The starting design was a minibinder of 73 residues, folded into three helices and set against isoquinoline 1-oxidoreductase subunit alpha from an unclassified Pseudovibrio. All structures and outcomes described here were computed, and none was measured in an experiment.

Target sequence: MIRFQLNGNSVTTGVNEDAPLLYVLRNDFSLNGPKFGCGASACGACTVLVNGQAVRSCITPVSLVADTEVVSLEDQTPDSVLSVLQQAFLVEQAAQCGYCSNGMILTATELLSNNPAASDAEIREGMDGILCRCGAQARVLKAIKRAQVQI

Starting binder: NELINIYIKMQKAYIKMMRSDDKKDAELHKIYIERNKIFAKESKDSKKRIRVLERMIKIFEEAYLEKKRELNQ

Structure prediction before any mutation:
Amino acid sequence: MIRFQLNGNSVTTGVNEDAPLLYVLRNDFSLNGPKFGCGASACGACTVLVNGQAVRSCITPVSLVADTEVVSLEDQTPDSVLSVLQQAFLVEQAAQCGYCSNGMILTATELLSNNPAASDAEIREGMDGILCRCGAQARVLKAIKRAQVQI
Amino acid sequence: NELINIYIKMQKAYIKMMRSDDKKDAELHKIYIERNKIFAKESKDSKKRIRVLERMIKIFEEAYLEKKRELNQ
Repeated sequence: MIRFQLNGNSVTTGVNEDAPLLYVLRNDFSLNGPKFGCGASACGACTVLVNGQAVRSCITPVSLVADTEVVSLEDQTPDSVLSVLQQAFLVEQAAQCGYCSNGMILTATELLSNNPAASDAEIREGMDGILCRCGAQARVLKAIKRAQVQI
Repeated sequence: NELINIYIKMQKAYIKMMRSDDKKDAELHKIYIERNKIFAKESKDSKKRIRVLERMIKIFEEAYLEKKRELNQ
């Protein structure tokens, strides 16, 4: 029995402790924000926050998040860094395919939470681990900079 | 909570290494997945799990720095 906080709610799961966190989130808790992409940690579509840090959920055993706080794209906390970024991505039309935008939004949430005054270079470096094949890179940078001013 | 923090550090080091070479990435990914299964099953000894993760961090960081040095050649 694994217990953790998911989007502000205490949850438990009885699945195999080495089950991938991504599948627990999608199948047991019906979340659609974290996406199955490469399955090998390379693309970032599966990204969630664990204790405020970006984690690739597709290769993370669920037992490792016991007693942590897990945040996905579905989190509804008002006026959070995540909520500001989600709105900024919407306004800038940076959420084209839904796969890279999940990884981008959550990675940017970690980035701006740790470094609210991040330079353009620091933003680009922080986003380097998310593979984007849909061509939204320029809009993503605009969205992150929009959110940066508003937090 | 020490274990998850070390795991996240290891994952970030692994991701940096993986972006440099697709063929190396496939082999390292198999090792990483196999090790994660072992870590999940080893519920009684988090100090042992932390020591293993710390060694993996060093391996991935050194591989990354070696790759970066080669590219600067």

Helix 1 supplied most of the interface. Its Leu3, Ile4 and Ile8 covered a largely hydrophobic patch around target Val50, Val55 and Leu64, while Tyr7 and Gln11 hydrogen-bonded to target Thr60 and nearby backbone. Binder Lys12 formed a salt bridge with target Glu110, and helix 2 lay against target Ile59 and Pro61.

## Round 1: position 62

Lysine in place of Glu62 underperformed the starting design by a wide margin in silico. This helix 3 glutamate had no lasting target contact, yet the variant could not be placed reliably. Reversing the charge may have disturbed the binder itself, but the contacts offered no explanation.

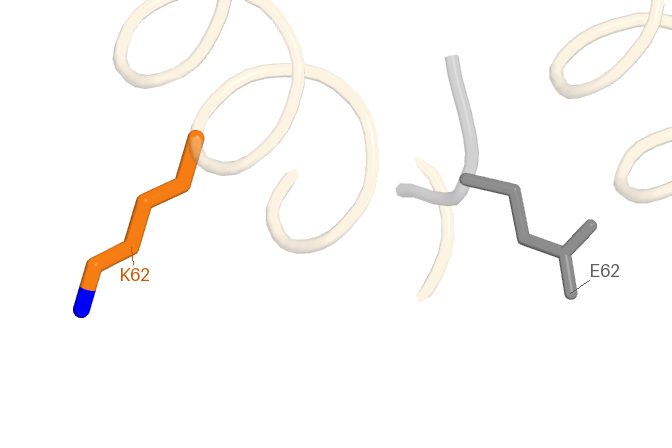
Lysine in place of Glu62, overlaid on the earlier pose, with the old side chain gray, the new one orange and no target residue (blue in other close-ups) near enough to draw. Throughout, dashed lines are the polar contacts of just the one model drawn; only those that persist from model to model count as bonds in the text.

## Round 2: position 15

Tryptophan in place of Ile15 was predicted to be very damaging. The isoleucine, on helix 1, had rested against target Arg56, whereas the variant found no dependable binding position. The large indole ring probably did not fit there.

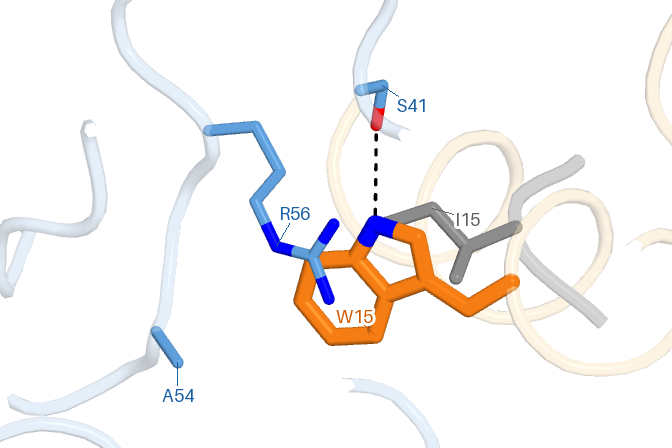
Tryptophan in place of Ile15, with target Ser41, Ala54 and Arg56.

## Round 3: position 70

Leucine in place of Glu70 was superior by the score and became the running best. Neither side chain engaged the target from this helix 3 site. Elsewhere, binder Tyr32 gained a hydrogen bond to target Ser41, and binder Asn36 lost its bond to the target Ile59 backbone. The benefit was presumably indirect.

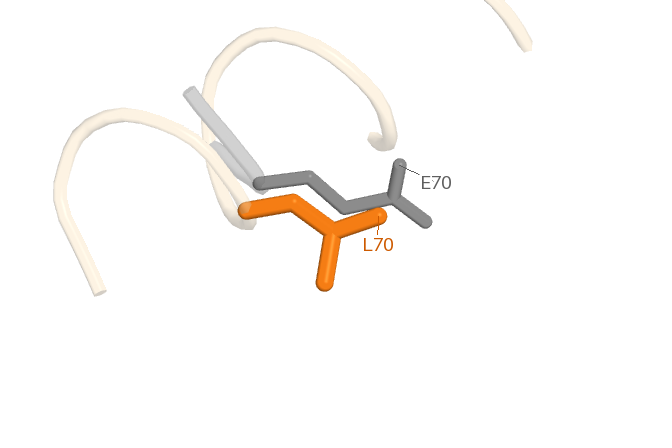
Leucine in place of Glu70, with no target residue nearby.

## Round 4: position 35

Lysine in place of Arg35 outperformed the running best in silico and was carried forward. This helix 2 position stayed positively charged and made no steady target contact. Binder Ile33 now lay against target Ile59, so a small adjustment of the helix may have helped.

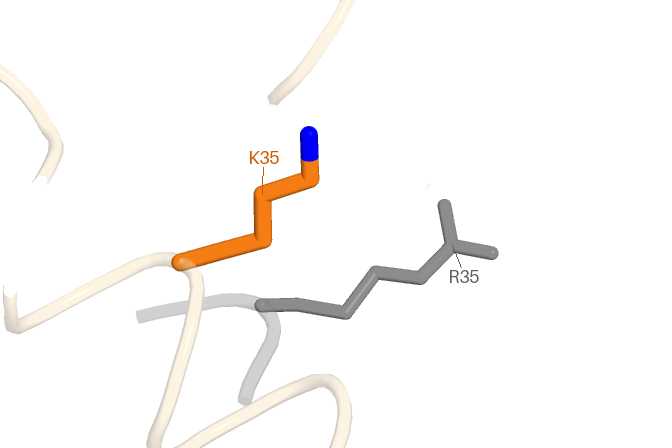
Lysine in place of Arg35, with no target residue in range.

## Round 5: position 22

Serine in place of Asp22 was inferior by the score and was dropped. Neither residue held on to the target from this loop. Binder Ile33 lost its contact with target Ile59, suggesting that the loop influenced how helix 2 sat.

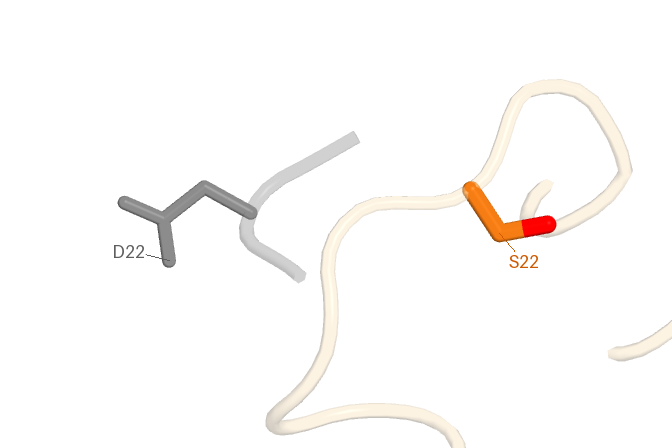
Serine in place of Asp22, with the old binder overlaid on the new pose and no target residue nearby.

## Round 6: positions 3 and 29

With isoleucine in place of Leu3 and phenylalanine in place of His29, the binder was predicted to bind far more tightly, and both swaps entered the running best. Ile3 touched target Leu64, as leucine had. On helix 2, His29 had grazed target Ala40, while Phe29 made no lasting contact.

The whole binder shifted. Its Asn1 and Tyr7 gained hydrogen bonds to the target backbone at Ala66 and Ile59, respectively, and its Gln11 settled against Ile59. In exchange, Tyr7 lost its bond to target Thr60, and binder Tyr32 left target Ser41. The new seating may explain the gain, but neither swap could be credited alone.

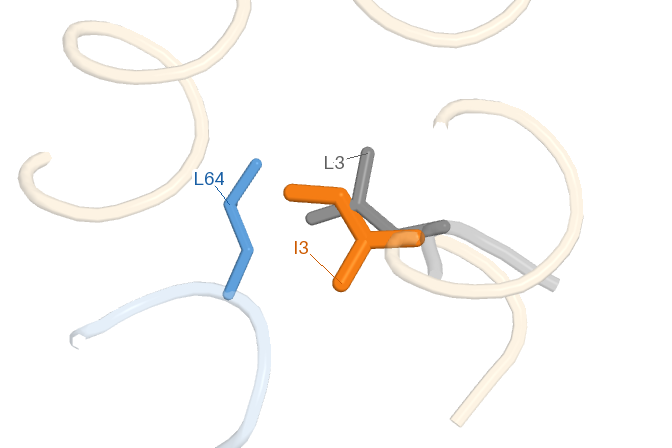
Isoleucine in place of Leu3, with target Leu64.

## Round 7: position 12

Arginine in place of Lys12 was predicted to be tolerated, without gain, so lysine stayed. Arginine preserved the salt bridge from helix 1 to target Glu110 and added a hydrogen bond to the target Ala54 backbone. Either positive side chain apparently sufficed.

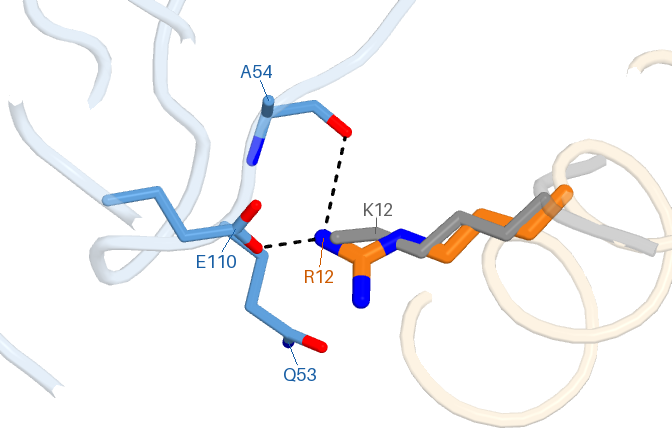
Arginine in place of Lys12, with target Gln53, Ala54 and Glu110.

## Round 8: positions 3 and 20

Leucine in place of Ile3, together with threonine in place of Ser20, scored about level with the running best, and neither was kept. Position 3 still met target Leu64, and loop position 20 remained unengaged. This hinted that isoleucine was not essential to the gain in round 6, although the accompanying swap prevented a clean test.

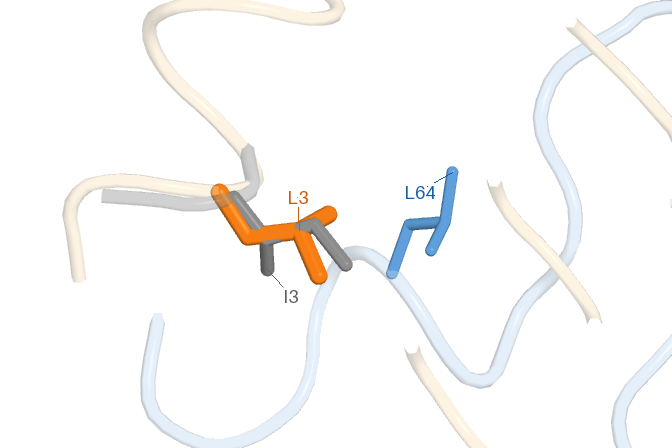
Leucine in place of Ile3, with target Leu64.

## Round 9: positions 19 and 52

Tyrosine in place of Arg19, combined with arginine in place of Val52, underperformed in silico and was set aside. On helix 1, Arg19 had formed a salt bridge and a backbone hydrogen bond with target Asp128. Tyrosine gave these up and bonded to the target Ala42 backbone.

On helix 3, Val52 had nestled among target Glu17, Pro61 and Leu64, whereas arginine paired with target Asp18. The new polar contacts apparently did not repay the lost charge pair and packing, though either swap could have been responsible.

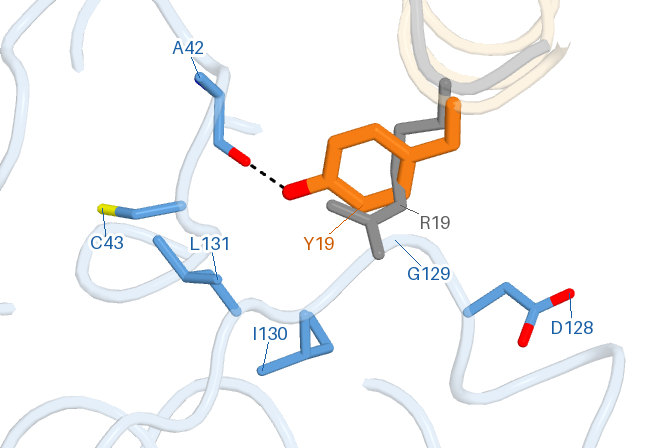
Tyrosine in place of Arg19, with target residues including Ala42, Asp128 and Gly129.

## Round 10: position 4

Arginine in place of Ile4 gave a variant predicted to bind far more weakly. Isoleucine had fitted against target Val50, Leu64 and Thr68. Arginine lost Val50 and hydrogen-bonded to the target backbone at Leu64 and Ala66, while the binder moved and its Asn1 and Tyr7 lost their backbone bonds. A long, charged side chain seemed ill suited to this mostly nonpolar patch.

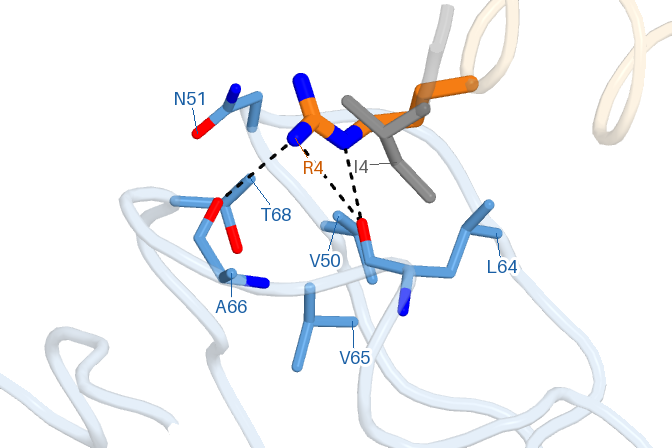
Arginine in place of Ile4, with target residues including Val50, Leu64, Ala66 and Thr68.

## Round 11: position 11

Lysine in place of Gln11 was far inferior by the score. Like glutamine, it hydrogen-bonded to target Thr60 and the Arg56 backbone, but both it and binder Tyr14 lost touch with target Ile59. Enclosing a charge where a neutral amide had sat was probably costly, even with hydrogen bonds retained.

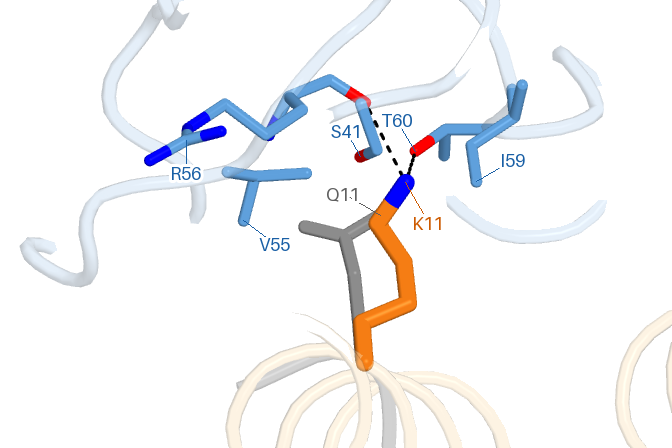
Lysine in place of Gln11, with target residues including Arg56, Ile59 and Thr60.

## Round 12: position 14

Phenylalanine in place of Tyr14 was predicted to be neutral and was not adopted. Tyrosine had leaned from helix 1 onto target Ile59, while phenylalanine only brushed target Ala40 and Ser41. Neither the hydroxyl nor that Ile59 contact appeared essential.

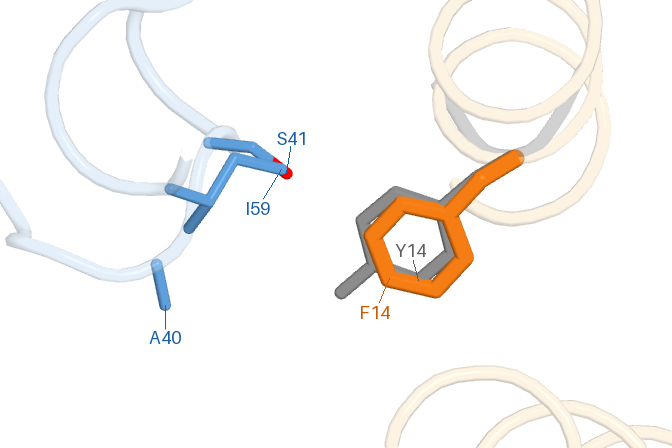
Phenylalanine in place of Tyr14, with target Ala40, Ser41 and Ile59.

## Round 13: position 60

Asparagine in place of Phe60 underperformed severely in silico. The ring had reached from helix 3 to target Ile59, a contact the smaller, polar asparagine could not maintain. Binder Tyr7 regained its hydrogen bond to target Thr60, but this apparently could not replace the hydrophobic packing.

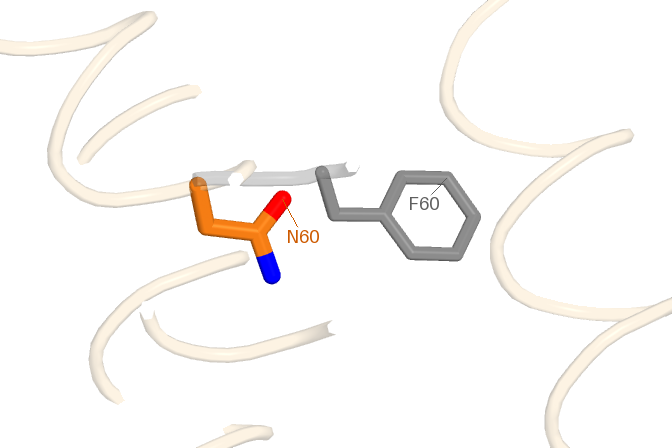
Asparagine in place of Phe60, with the old binder overlaid on the new pose and no target residue close enough to draw.

## Round 14: position 4

Valine in place of Ile4 was about equal by the score, and isoleucine remained. Valine kept target Leu64 and Thr68 and exchanged Val50 for Val65. Taken with the arginine result, this suggested that a compact, nonpolar side chain mattered more than its exact partners.

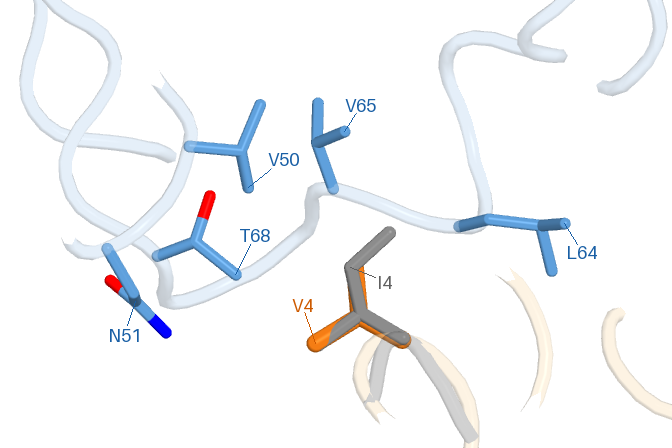
Valine in place of Ile4, with target residues including Val50, Leu64, Val65 and Thr68.

## Round 15: positions 3 and 7

Phenylalanine in place of Ile3 and serine in place of Tyr7 were together predicted to be highly damaging. Phe3 still met target Leu64. Serine only skimmed that residue and lost tyrosine's contact with target Thr60 and its hydrogen bond to the Ile59 backbone. Removing tyrosine was the likelier cause, though the swaps were not separated.

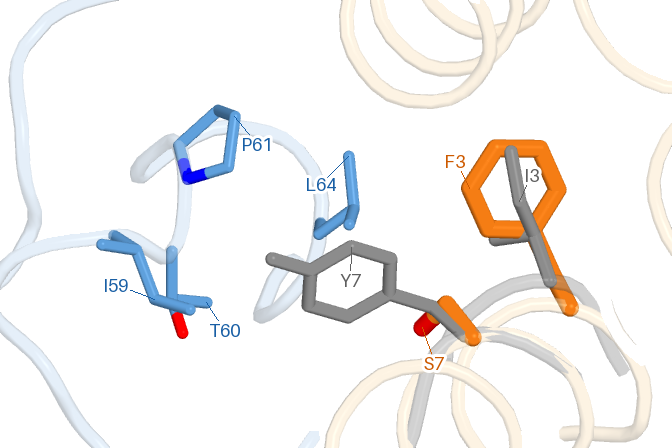
Serine in place of Tyr7 and phenylalanine in place of Ile3, with target Ile59, Thr60, Pro61 and Leu64.

## Round 16: position 11

With phenylalanine in place of Gln11, predicted binding was much weaker. The ring still lay against target Arg56 and Ile59 but could not hydrogen-bond to Thr60 or the Arg56 backbone. Since lysine also fared poorly, the site seemed to need a side chain both polar and uncharged.

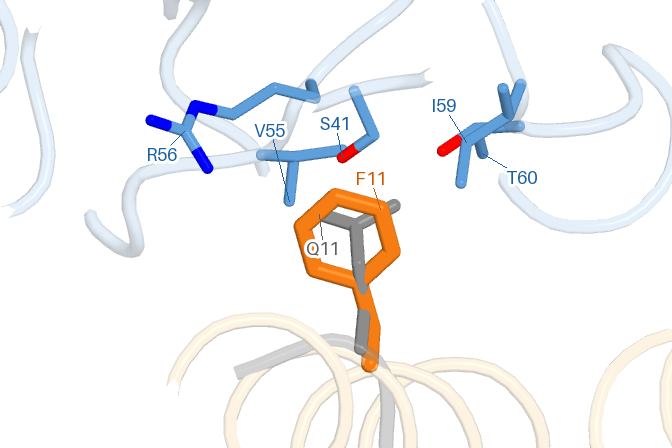
Phenylalanine in place of Gln11, with target residues including Arg56, Ile59 and Thr60.

## Round 17: position 7

Leucine in place of Tyr7 greatly underperformed the running best in silico. It kept target Leu64 but lost Thr60 and the hydrogen bond to the Ile59 backbone, and binder Ile4 slipped off Leu64. This single swap suggested that hydrophobicity could not stand in for tyrosine's reach and hydrogen bonding.

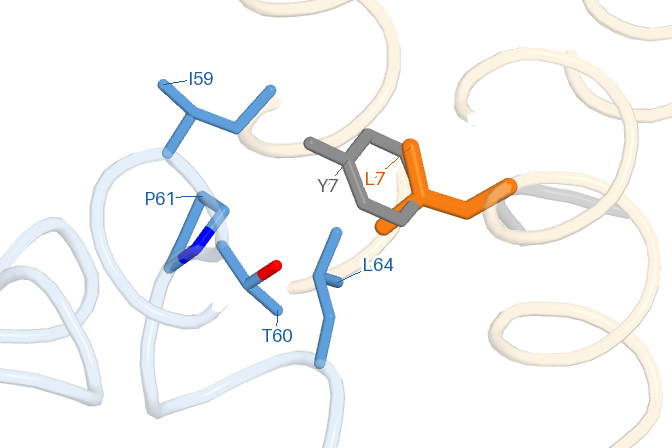
Leucine in place of Tyr7, with target Ile59, Thr60, Pro61 and Leu64.

## Round 18: position 55

Lysine in place of Arg55 was predicted to be tolerated but brought no advantage, so arginine stayed. Both formed a salt bridge from helix 3 to target Asp18, which probably explained their similar showing.

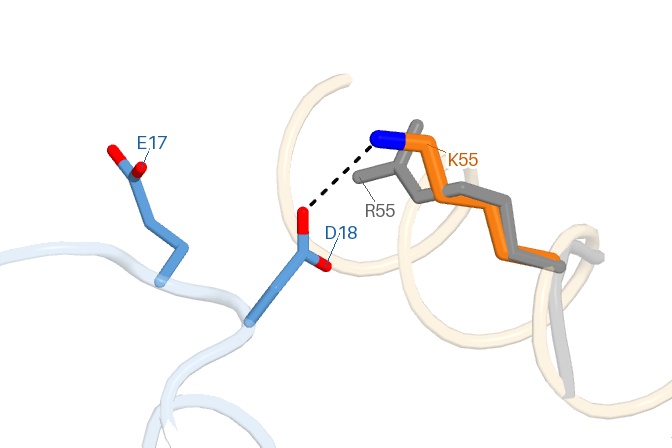
Lysine in place of Arg55, with target Glu17 and Asp18.

## The overall best and what the predictions favor

The best design emerged in round 6 and carried Ile3, Phe29, Lys35 and Leu70. It was far superior to the start by the score, and its interface was predicted with confidence. Helices 1 and 3 met the target, while helix 2 no longer made steady contact.

Final binder: NEIINIYIKMQKAYIKMMRSDDKKDAELFKIYIEKNKIFAKESKDSKKRIRVLERMIKIFEEAYLEKKRLLNQ

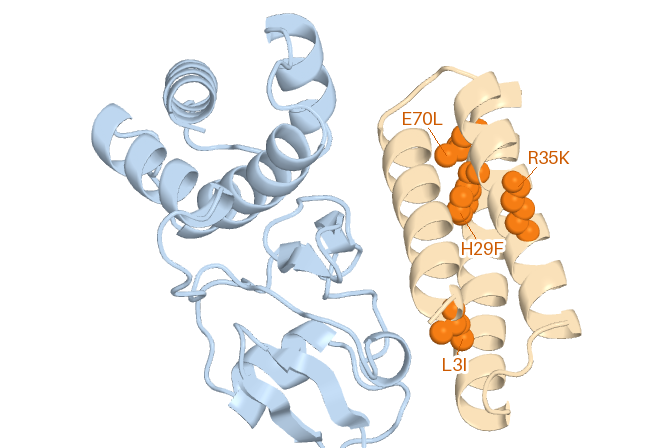
The final complex, with the target pale blue, the binder pale orange and the side chains that differ from the start as orange spheres.

The predictions favor a binder anchored on the target surface from Arg56 to Leu64. The clearest preferences in the binder are tyrosine at 7 and glutamine at 11, which combine packing with hydrogen bonds to the target backbone, along with isoleucine or valine at 4 and a hydrophobic ring at 60. Around them, lysine or arginine serves at 12 and 55, opposite target Glu110 and Asp18, as does leucine or isoleucine at 3 and tyrosine or phenylalanine at 14. Binder Arg19 and Val52 appear worth keeping, though they were changed only together.

The predictions argue against a long, charged side chain at 4, lysine or phenylalanine at 11, smaller replacements for tyrosine at 7, tryptophan's bulk at 15 and a small polar residue at 60. Away from the interface, they also disfavor serine at 22 and, strongly, lysine at 62.